Nanobody mutations against a DUF317 domain-containing protein

The target is a DUF317 domain-containing protein from Streptosporangiales, or possibly one domain of it. The site consists mainly of β-strands carrying aromatic and aliphatic side chains, with contributions from loops and a helix.

Target sequence: MASGFTGERRVHLEALAELLPAYGLVSRMVGAEDPVLWVWHPRTARQTIVFATPSNDGWQLLWSPGGQGAANDLERAAIALRRTLAVDEPDHSDNPDNSDHPDHPDHPGRSG

Starting nanobody (VHH): QVQLVEYGGGSVQAGGYLRLSCVASGSTSGIFYKGWYRQAPGKERELVASIDDGGSTIYADSVKGRFTISRDNAKNTVYLQMNSLKPEDTAVYYCAAYDESGGFQEYWGQGTQVTVSS

Predicted complex (target, then binder):
């Protein structure tokens, strides 16, 4: 069994996860053998799963709907993720300091 | 608990097609994503395609335009139609499901071999 495969996937997802708070996103690494990154937008409540998979040019990041990024350009991936999860558009932005109620899901949509 | 069983693997010649199915049983109501991975010997396991509970799909670049993921929720089944198969598609194909209930759980099938000869 090759722990290196799981380790490489985890490294890329951990690096993405470390970057996501700067883009207003919350995430949790889940899965032991083939980890994935569960990502939420705290204001829209939209969520997705980010998959890391090898490709000819390194590691590819994939998410639904239609999201793609490269593990060697995590900032571009984070921007695209934010765009994906902010489909509900910010609420007309008349309150730009709406961080006084940071919404992180201790209840991430279970039975919800 | 969810159990996944893959069907439909086999041997075909390049240019051929196969349809894989993955049947889920157990407590499936919390499944948020279903997908297919593949692993060739000595290579990293890689995502092939996934479908979320709203029907939105993603595909790895290596299979776009050739593979189609679909589902039949009444049968708790997800499918992978694989067209224009290439020797590079040779791998064990695994079904995966991700359940958001109970703090997120992942489930895997045992895999089905696909062999594409030139």
């Amino acid at each position: 069994m090759a722990s290196g495969f799981t380790g490489e996937r985890r490294v890329h997802l951990e690096a993405l996860a470390e970057l996501l708070p700067a883009y207003g996103l919350v995430s949790r690494m889940v899965g032991a053998e083939d980890p994935v990154l569960w990502v939420w937008h705290p204001r829209t409540a939209r969520q997705t799963i980010v998959f890391a998979t090898p490709s000819n040019d390194g590691w590819q990041l994939l998410w639904s709907p239609g999201g793609q990024g490269a593990a060697n350009d995590l900032e571009r991936a984070a921007i695209a993720l934010r765009r994906t999860l902010a489909v509900d558009e910010p609420d007309h932005s008349d309150n730009p300091d709406n961080s006084d109620h940071p919404d992180h899901p201790d209840h991430p949509g279970r039975s919800g | 608990q969810v159990q996944l069983v893959e069907y439909g693997g086999g041997s075909v010649q390049a240019g051929g097609y196969l349809r894989l199915s993955c049947v889920a049983s157990g407590s499936t109501s919390g499944i948020f994503y279903k997908g297919w991975y593949r692993q060739a010997p000595g290579k990293e396991r890689e995502l092939v395609a996934s479908i979320d509970d709203g029907g939105s799909t993603i595909y790895a670049d290596s299979v776009k335009g050739r593979f189609t993921i679909s589902r039949d929720n009444a049968k708790n089944t997800v499918y992978l139609q694989m067209n224009s198969l290439k020797p590079e598609d040779t791998a064990v194909y695994y079904c995966a499901a991700y359940d958001e209930s109970g703090g997120f759980q992942e489930y895997w099938g045992q895999g089905t071999q696909v062999t594409v000869s030139s």

Numbering runs sequentially along each chain, without an antibody scheme. All structures and binding effects here come from calculation, not experiment.

In the starting model, binder Y33, Y37, L47, S50, I58 and Y98 surround target F51. The binder's CDR2 reaches target L62 to P65, while CDR3 extends to target V30 and W38. Each trial mutates the incumbent, meaning the best design so far.

Trial 1. D52→H replaces a CDR2 aspartate that hydrogen-bonds to target S64. Predicted binding is reduced, and D52 stays. The variant cannot be placed reliably, but a bulkier imidazole may be unable to reproduce the short carboxylate's hydrogen bond.

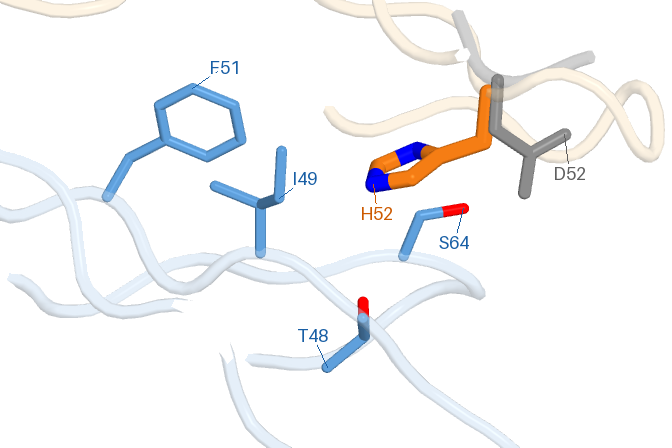
D52→H laid onto the earlier pose, with the old side chain gray, the new one orange, and target T48, I49, F51 and S64 blue. Here and below, any dashes link polar atoms that lie close in one sampled model; the text goes by what most predictions agree on, which may be fewer bonds.

Trial 2. F104→S, Q105→A and E106→V change CDR3 together. Binder F104 lies against target V30 and W38, Q105 has no stable contact, and E106 grazes target G31 to D34. The calculation favors the set, which becomes the incumbent. The pose shifts and V106 meets target G31, while S104 and A105 have no lasting partners. Removing a negative charge near target E33 and D34 may help, though no single mutation can be credited.

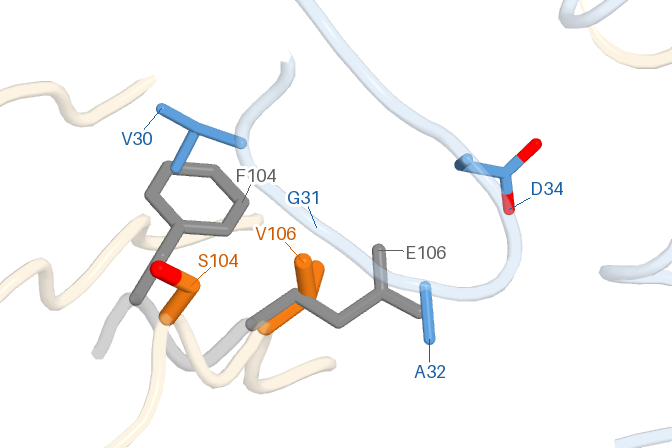
F104→S and E106→V near target V30, G31, A32 and D34, with the old binder laid onto the new pose.

Trial 3. Y98→R replaces a CDR3 tyrosine resting on target V36. Predicted binding is greatly reduced, and the mutation is dropped. No dependable pose emerges. A flexible, charged side chain probably suits this hydrophobic patch poorly.

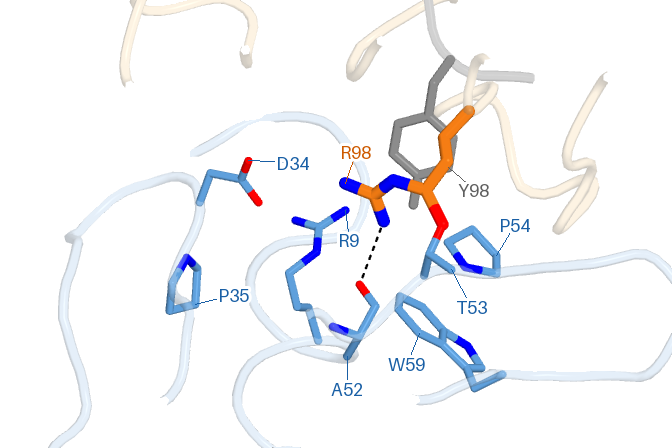
Y98→R, shown with target R9, D34, T53, P54 and W59.

Trial 4. F32→I, I58→F and E100→Q alter one residue in each CDR. Binder F32 contacts target W38 and I49, I58 contacts target F51, L62, W63 and S64, and E100 contacts target W38. The combination is strongly disfavored and is discarded. Its binding geometry is uncertain, and the loss cannot be assigned to one mutation.

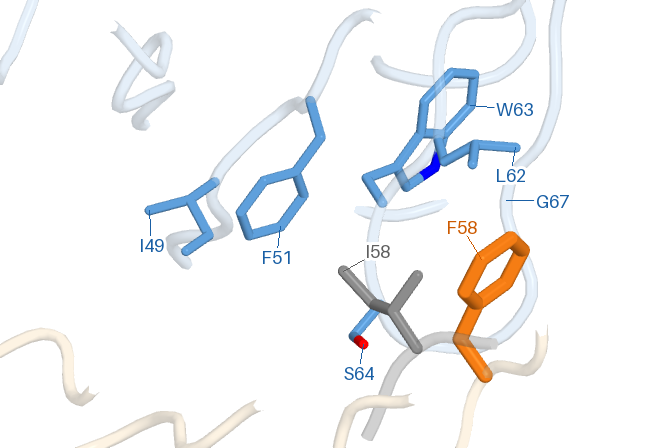
I58→F beside target F51, L62, W63 and S64.

Trial 5. Y98→H substitutes a smaller ring for the tyrosine on target V36. Predicted binding falls sharply, so Y98 remains. Histidine only brushes target V36 and F51, and binder S50 loses target F51, although binder Y94 and W108 pick up target M1. Imidazole seems too small and polar to cover the patch.

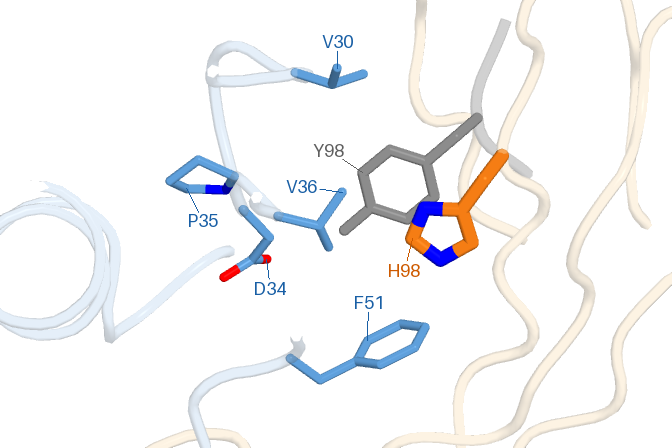
Y98→H with target V30, D34, V36 and F51.

Trial 6. I58→Y changes the CDR2 isoleucine seated among target F51, L62, W63 and S64. The calculation strongly disfavors it, and I58 is kept. The model settles on no trustworthy pose. An aromatic ring may be too large here, which would also fit trial 4.

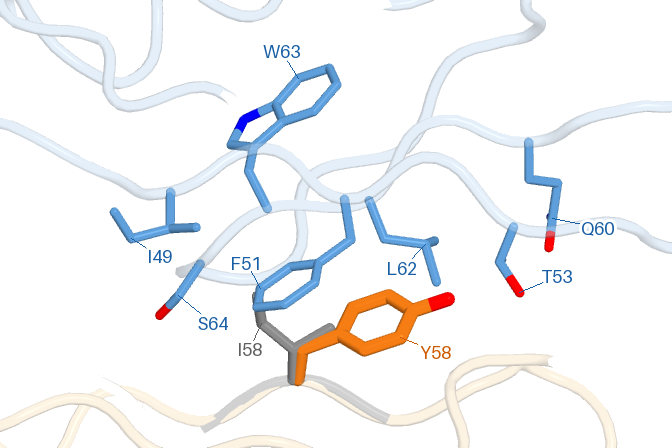
I58→Y laid onto the earlier pose, among target F51, L62, W63 and S64.

Trial 7. S50→Q lengthens a CDR2 residue that touches target F51. Predicted binding is improved, and Q50 joins the incumbent. It keeps that contact, while binder Y33 gains a hydrogen bond to target S64, and binder E44 and V106 reach target F5 and V30, respectively. The longer side chain may fill the space beside the target's ring better and help its neighbours settle.

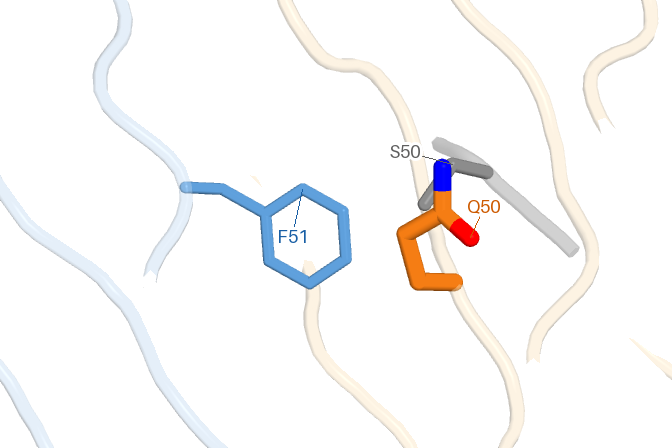
S50→Q next to target F51.

Trial 8. Y98→A removes a ring that now spans target V36, I49 and F51. Predicted binding is much reduced, and the incumbent stands. The variant's placement is unresolved, but a methyl group presumably cannot bridge these hydrophobic side chains.

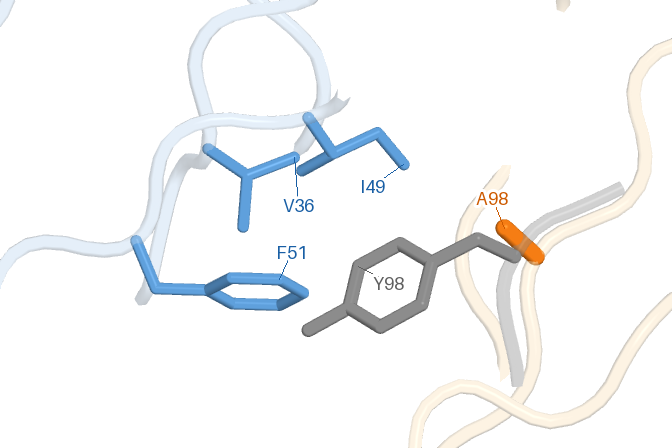
Y98→A laid onto the earlier pose, with target V36, I49 and F51.

Trial 9. I58→S swaps the isoleucine against target F51, L62, W63 and S64 for a small polar residue. It is heavily disfavored and is not retained. Serine merely skims target W63, S64 and G66, and new contacts from binder Y37, L47 and S56 do not compensate. Together with trial 6, this suggests a need for a medium-sized hydrophobic side chain.

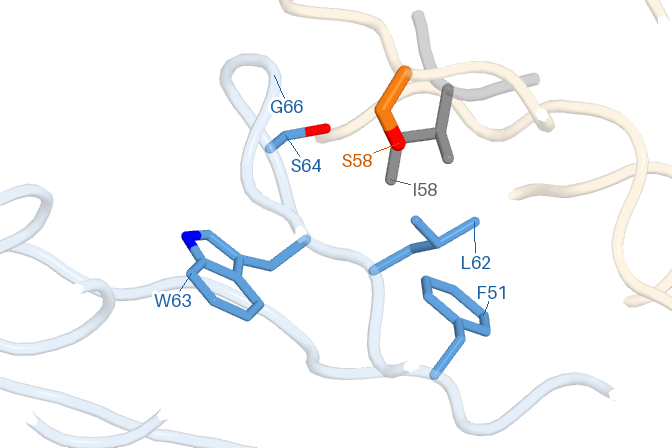
I58→S with target F51, L62, W63, S64 and G66.

Trial 10. Y98→I exchanges the ring on target V36, I49 and F51 for a branched aliphatic group. Predicted binding is reduced, and tyrosine stays. Isoleucine holds target I49 and F51 but misses V36, and binder Y33 loses its contact with target F51 and its hydrogen bond to target S64. The penalty is milder than for arginine, histidine or alanine, suggesting that hydrophobicity does part of the job and the ring's reach adds more.

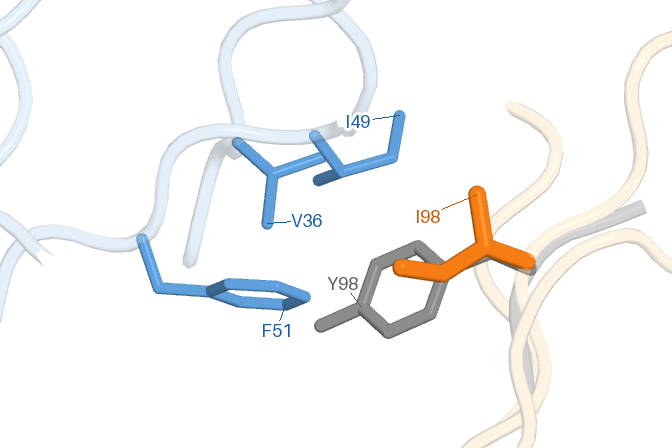
Y98→I against target V36, I49 and F51.

Trial 11. Y33→F removes the hydroxyl from a CDR1 tyrosine that hydrogen-bonds to target T48 and S64 and lies on target I49 and F51. Predicted binding drops steeply, so Y33 is retained. Phenylalanine touches target T48, I49 and S64 without those bonds, and binder positions 33, 50 and 58 all lose target F51. The hydroxyl probably anchors the ring and thereby aligns the surrounding packing.

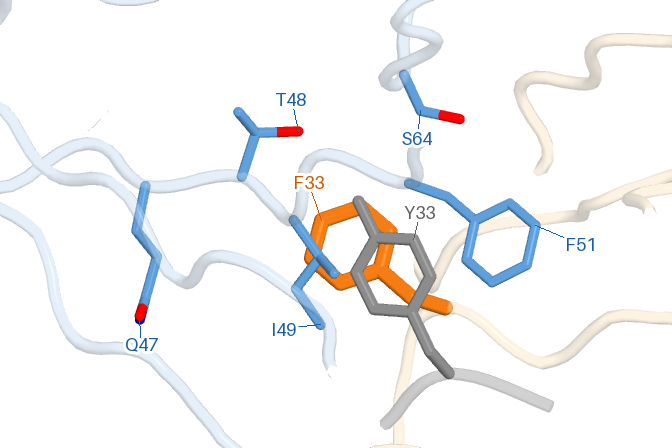
Y33→F with target T48, I49, F51 and S64.

Trial 12. S104→F restores the starting residue where serine now touches target V30. The calculation favors it, and it is carried forward. The ring contacts target V30 and W38, likely burying more nonpolar surface. This suggests that the gain in trial 2 came despite F104→S, although the background now differs.

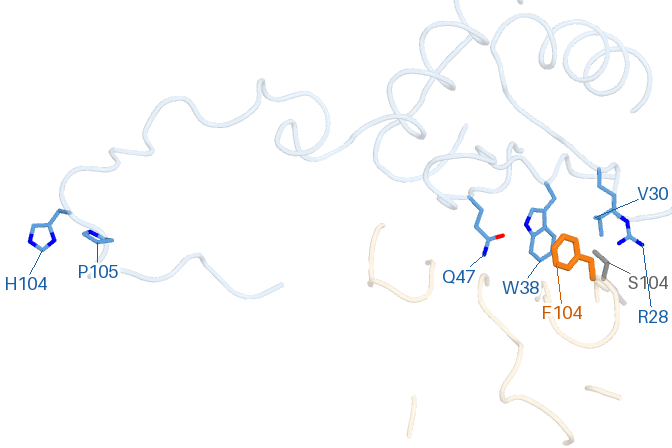
S104→F near target R28, V30, W38 and Q47.

Trial 13. F104→Y adds a hydroxyl to the ring on target V30 and W38. Predicted binding is improved, making this the incumbent. Tyrosine leaves target V30 and lies against target R28, W38 and W40. Binder F32 also gains target T48, and binder Y33 bonds to the backbone of target S64. A polar-tipped ring may suit the arginine and tryptophan surroundings, though no hydrogen bond from Y104 is seen.

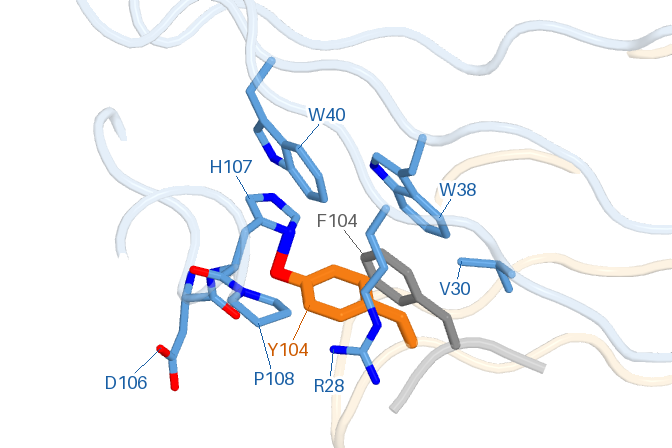
F104→Y among target R28, V30, W38 and W40.

Trial 14. G103→D gives an acidic side chain to a CDR3 glycine whose backbone hydrogen-bonds to target R28. Predicted binding is essentially unchanged, and G103 stays. Aspartate forms a salt bridge with target R28 in place of the backbone bond, so one polar interaction may simply be traded for another of similar value.

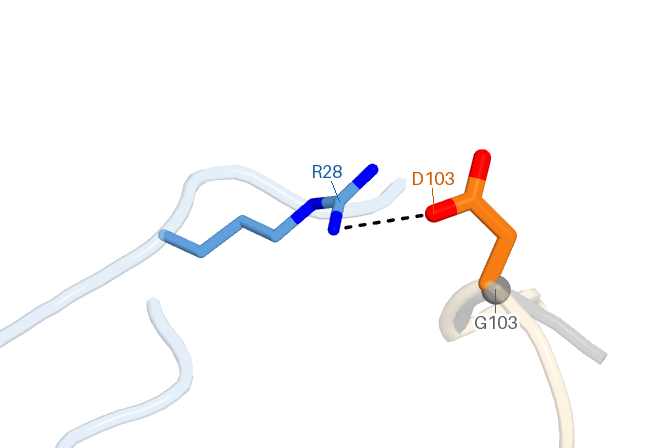
G103→D beside target R28.

Trial 15. Y98→Q, D99→V and A105→Y all fall in CDR3. Binder Y98 now covers target V36, W38, I49 and F51, while D99 and A105 lightly touch target W38 and V30, respectively. The set is strongly disfavored and is dropped. No reliable pose is found. Losing Y98 is a plausible cause given the earlier single mutations, but the other changes may contribute.

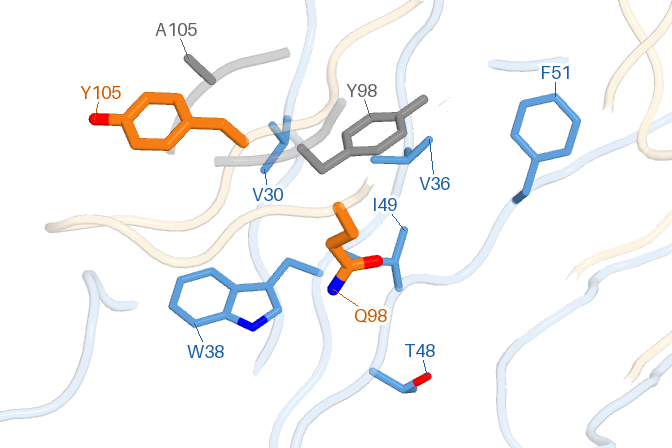
Y98→Q and A105→Y with target V30, V36, W38, I49 and F51.

Trial 16. Q50→S, Y104→F and V106→E return three positions to their starting residues. Binder Q50 contacts target F51, Y104 contacts target R28, W38 and W40, and V106 grazes target V30 and G31. Predicted binding is greatly reduced, and the incumbent holds. S50 still meets target F51, F104 returns to target V30 and W38, and E106 makes only glancing contact. The effects cannot be separated, but Q105→A, the sole remaining difference from the start, evidently cannot sustain the gains alone.

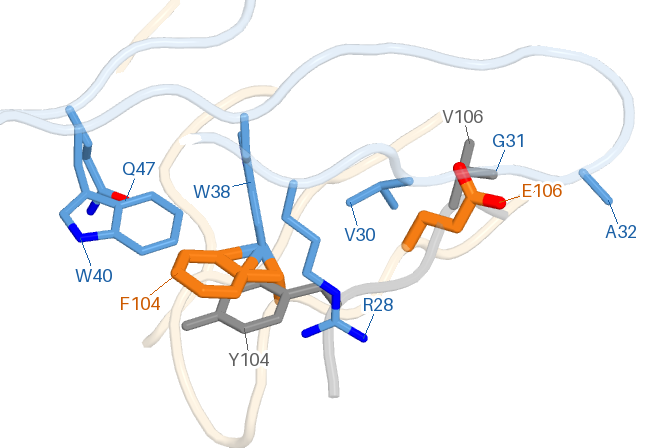
Y104→F and V106→E near target R28, V30, G31, W38 and W40.

Trial 17. E100→Y replaces a CDR3 glutamate that lies along target W38 and hydrogen-bonds to target Q47. The calculation disfavors it by a wide margin, so E100 remains. Tyrosine touches both residues but loses the bond, and binder F32 parts from target W38, Q47 and T48. The added ring probably crowds its CDR1 neighbour.

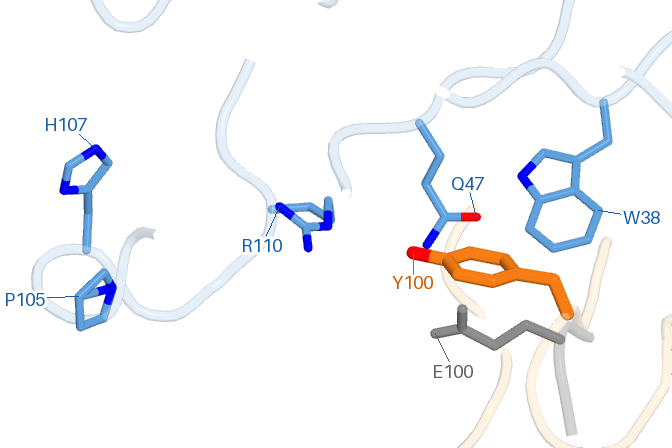
E100→Y with target W38 and Q47.

Trial 18. Y33→L, Y98→Q and Y104→W replace three interface tyrosines. Y33 bonds to target T48 and S64 and touches target I49 and F51, Y98 covers target V36, W38, I49 and F51, and Y104 meets target R28, W38 and W40. Predicted binding is far lower, and none of the mutations is kept. The complex cannot be modelled with confidence. Earlier losses at positions 33 and 98 could explain this, leaving the effect of tryptophan at 104 unknown.

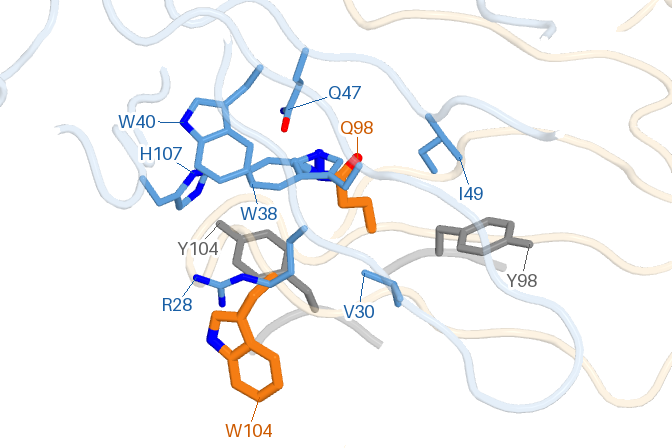
Y104→W and Y98→Q with target R28, V30, W38, W40 and I49.

The best design overall comes from trial 13 and carries S50→Q, F104→Y, Q105→A and E106→V. Its predicted binding is greatly improved over the start, and its interface is modelled with confidence.

Final sequence: QVQLVEYGGGSVQAGGYLRLSCVASGSTSGIFYKGWYRQAPGKERELVAQIDDGGSTIYADSVKGRFTISRDNAKNTVYLQMNSLKPEDTAVYYCAAYDESGGYAVYWGQGTQVTVSS

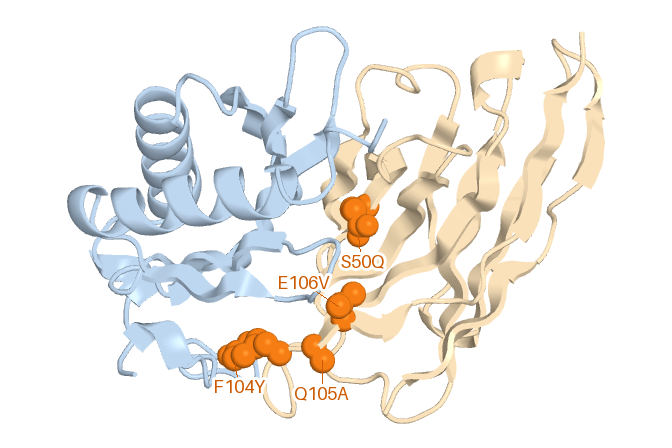
The whole final complex, with the target pale blue, the binder pale orange, and side chains that differ from the start as orange spheres.

The predictions favor a binder that covers target V36, W38, I49 and F51 with well-fitted hydrophobic groups and secures them with nearby hydrogen bonds. On the binder, that means a large ring at Y98, a ring with its hydroxyl at Y33, and a medium-sized aliphatic side chain at I58. Glutamine is preferred to serine at 50, and at 104 tyrosine is preferred to phenylalanine, which in turn outdoes serine. Binder D52 and E100 supply hydrogen bonds to target S64 and Q47, respectively. The framework adds contacts that no trial mutates, including a salt bridge from R45 to target D34 and packing of L47 against target F51 and T53.

The calculations argue against small, strongly polar or charged residues at binder position 98, serine or tyrosine at 58, removing the hydroxyl at 33, and rings in place of the carboxylates at 52 and 100. An acid at 103 brings no predicted benefit despite its salt bridge. A neutral residue at 106, near the target's acidic loop, may be preferable to glutamate, though that evidence comes only from combined mutations.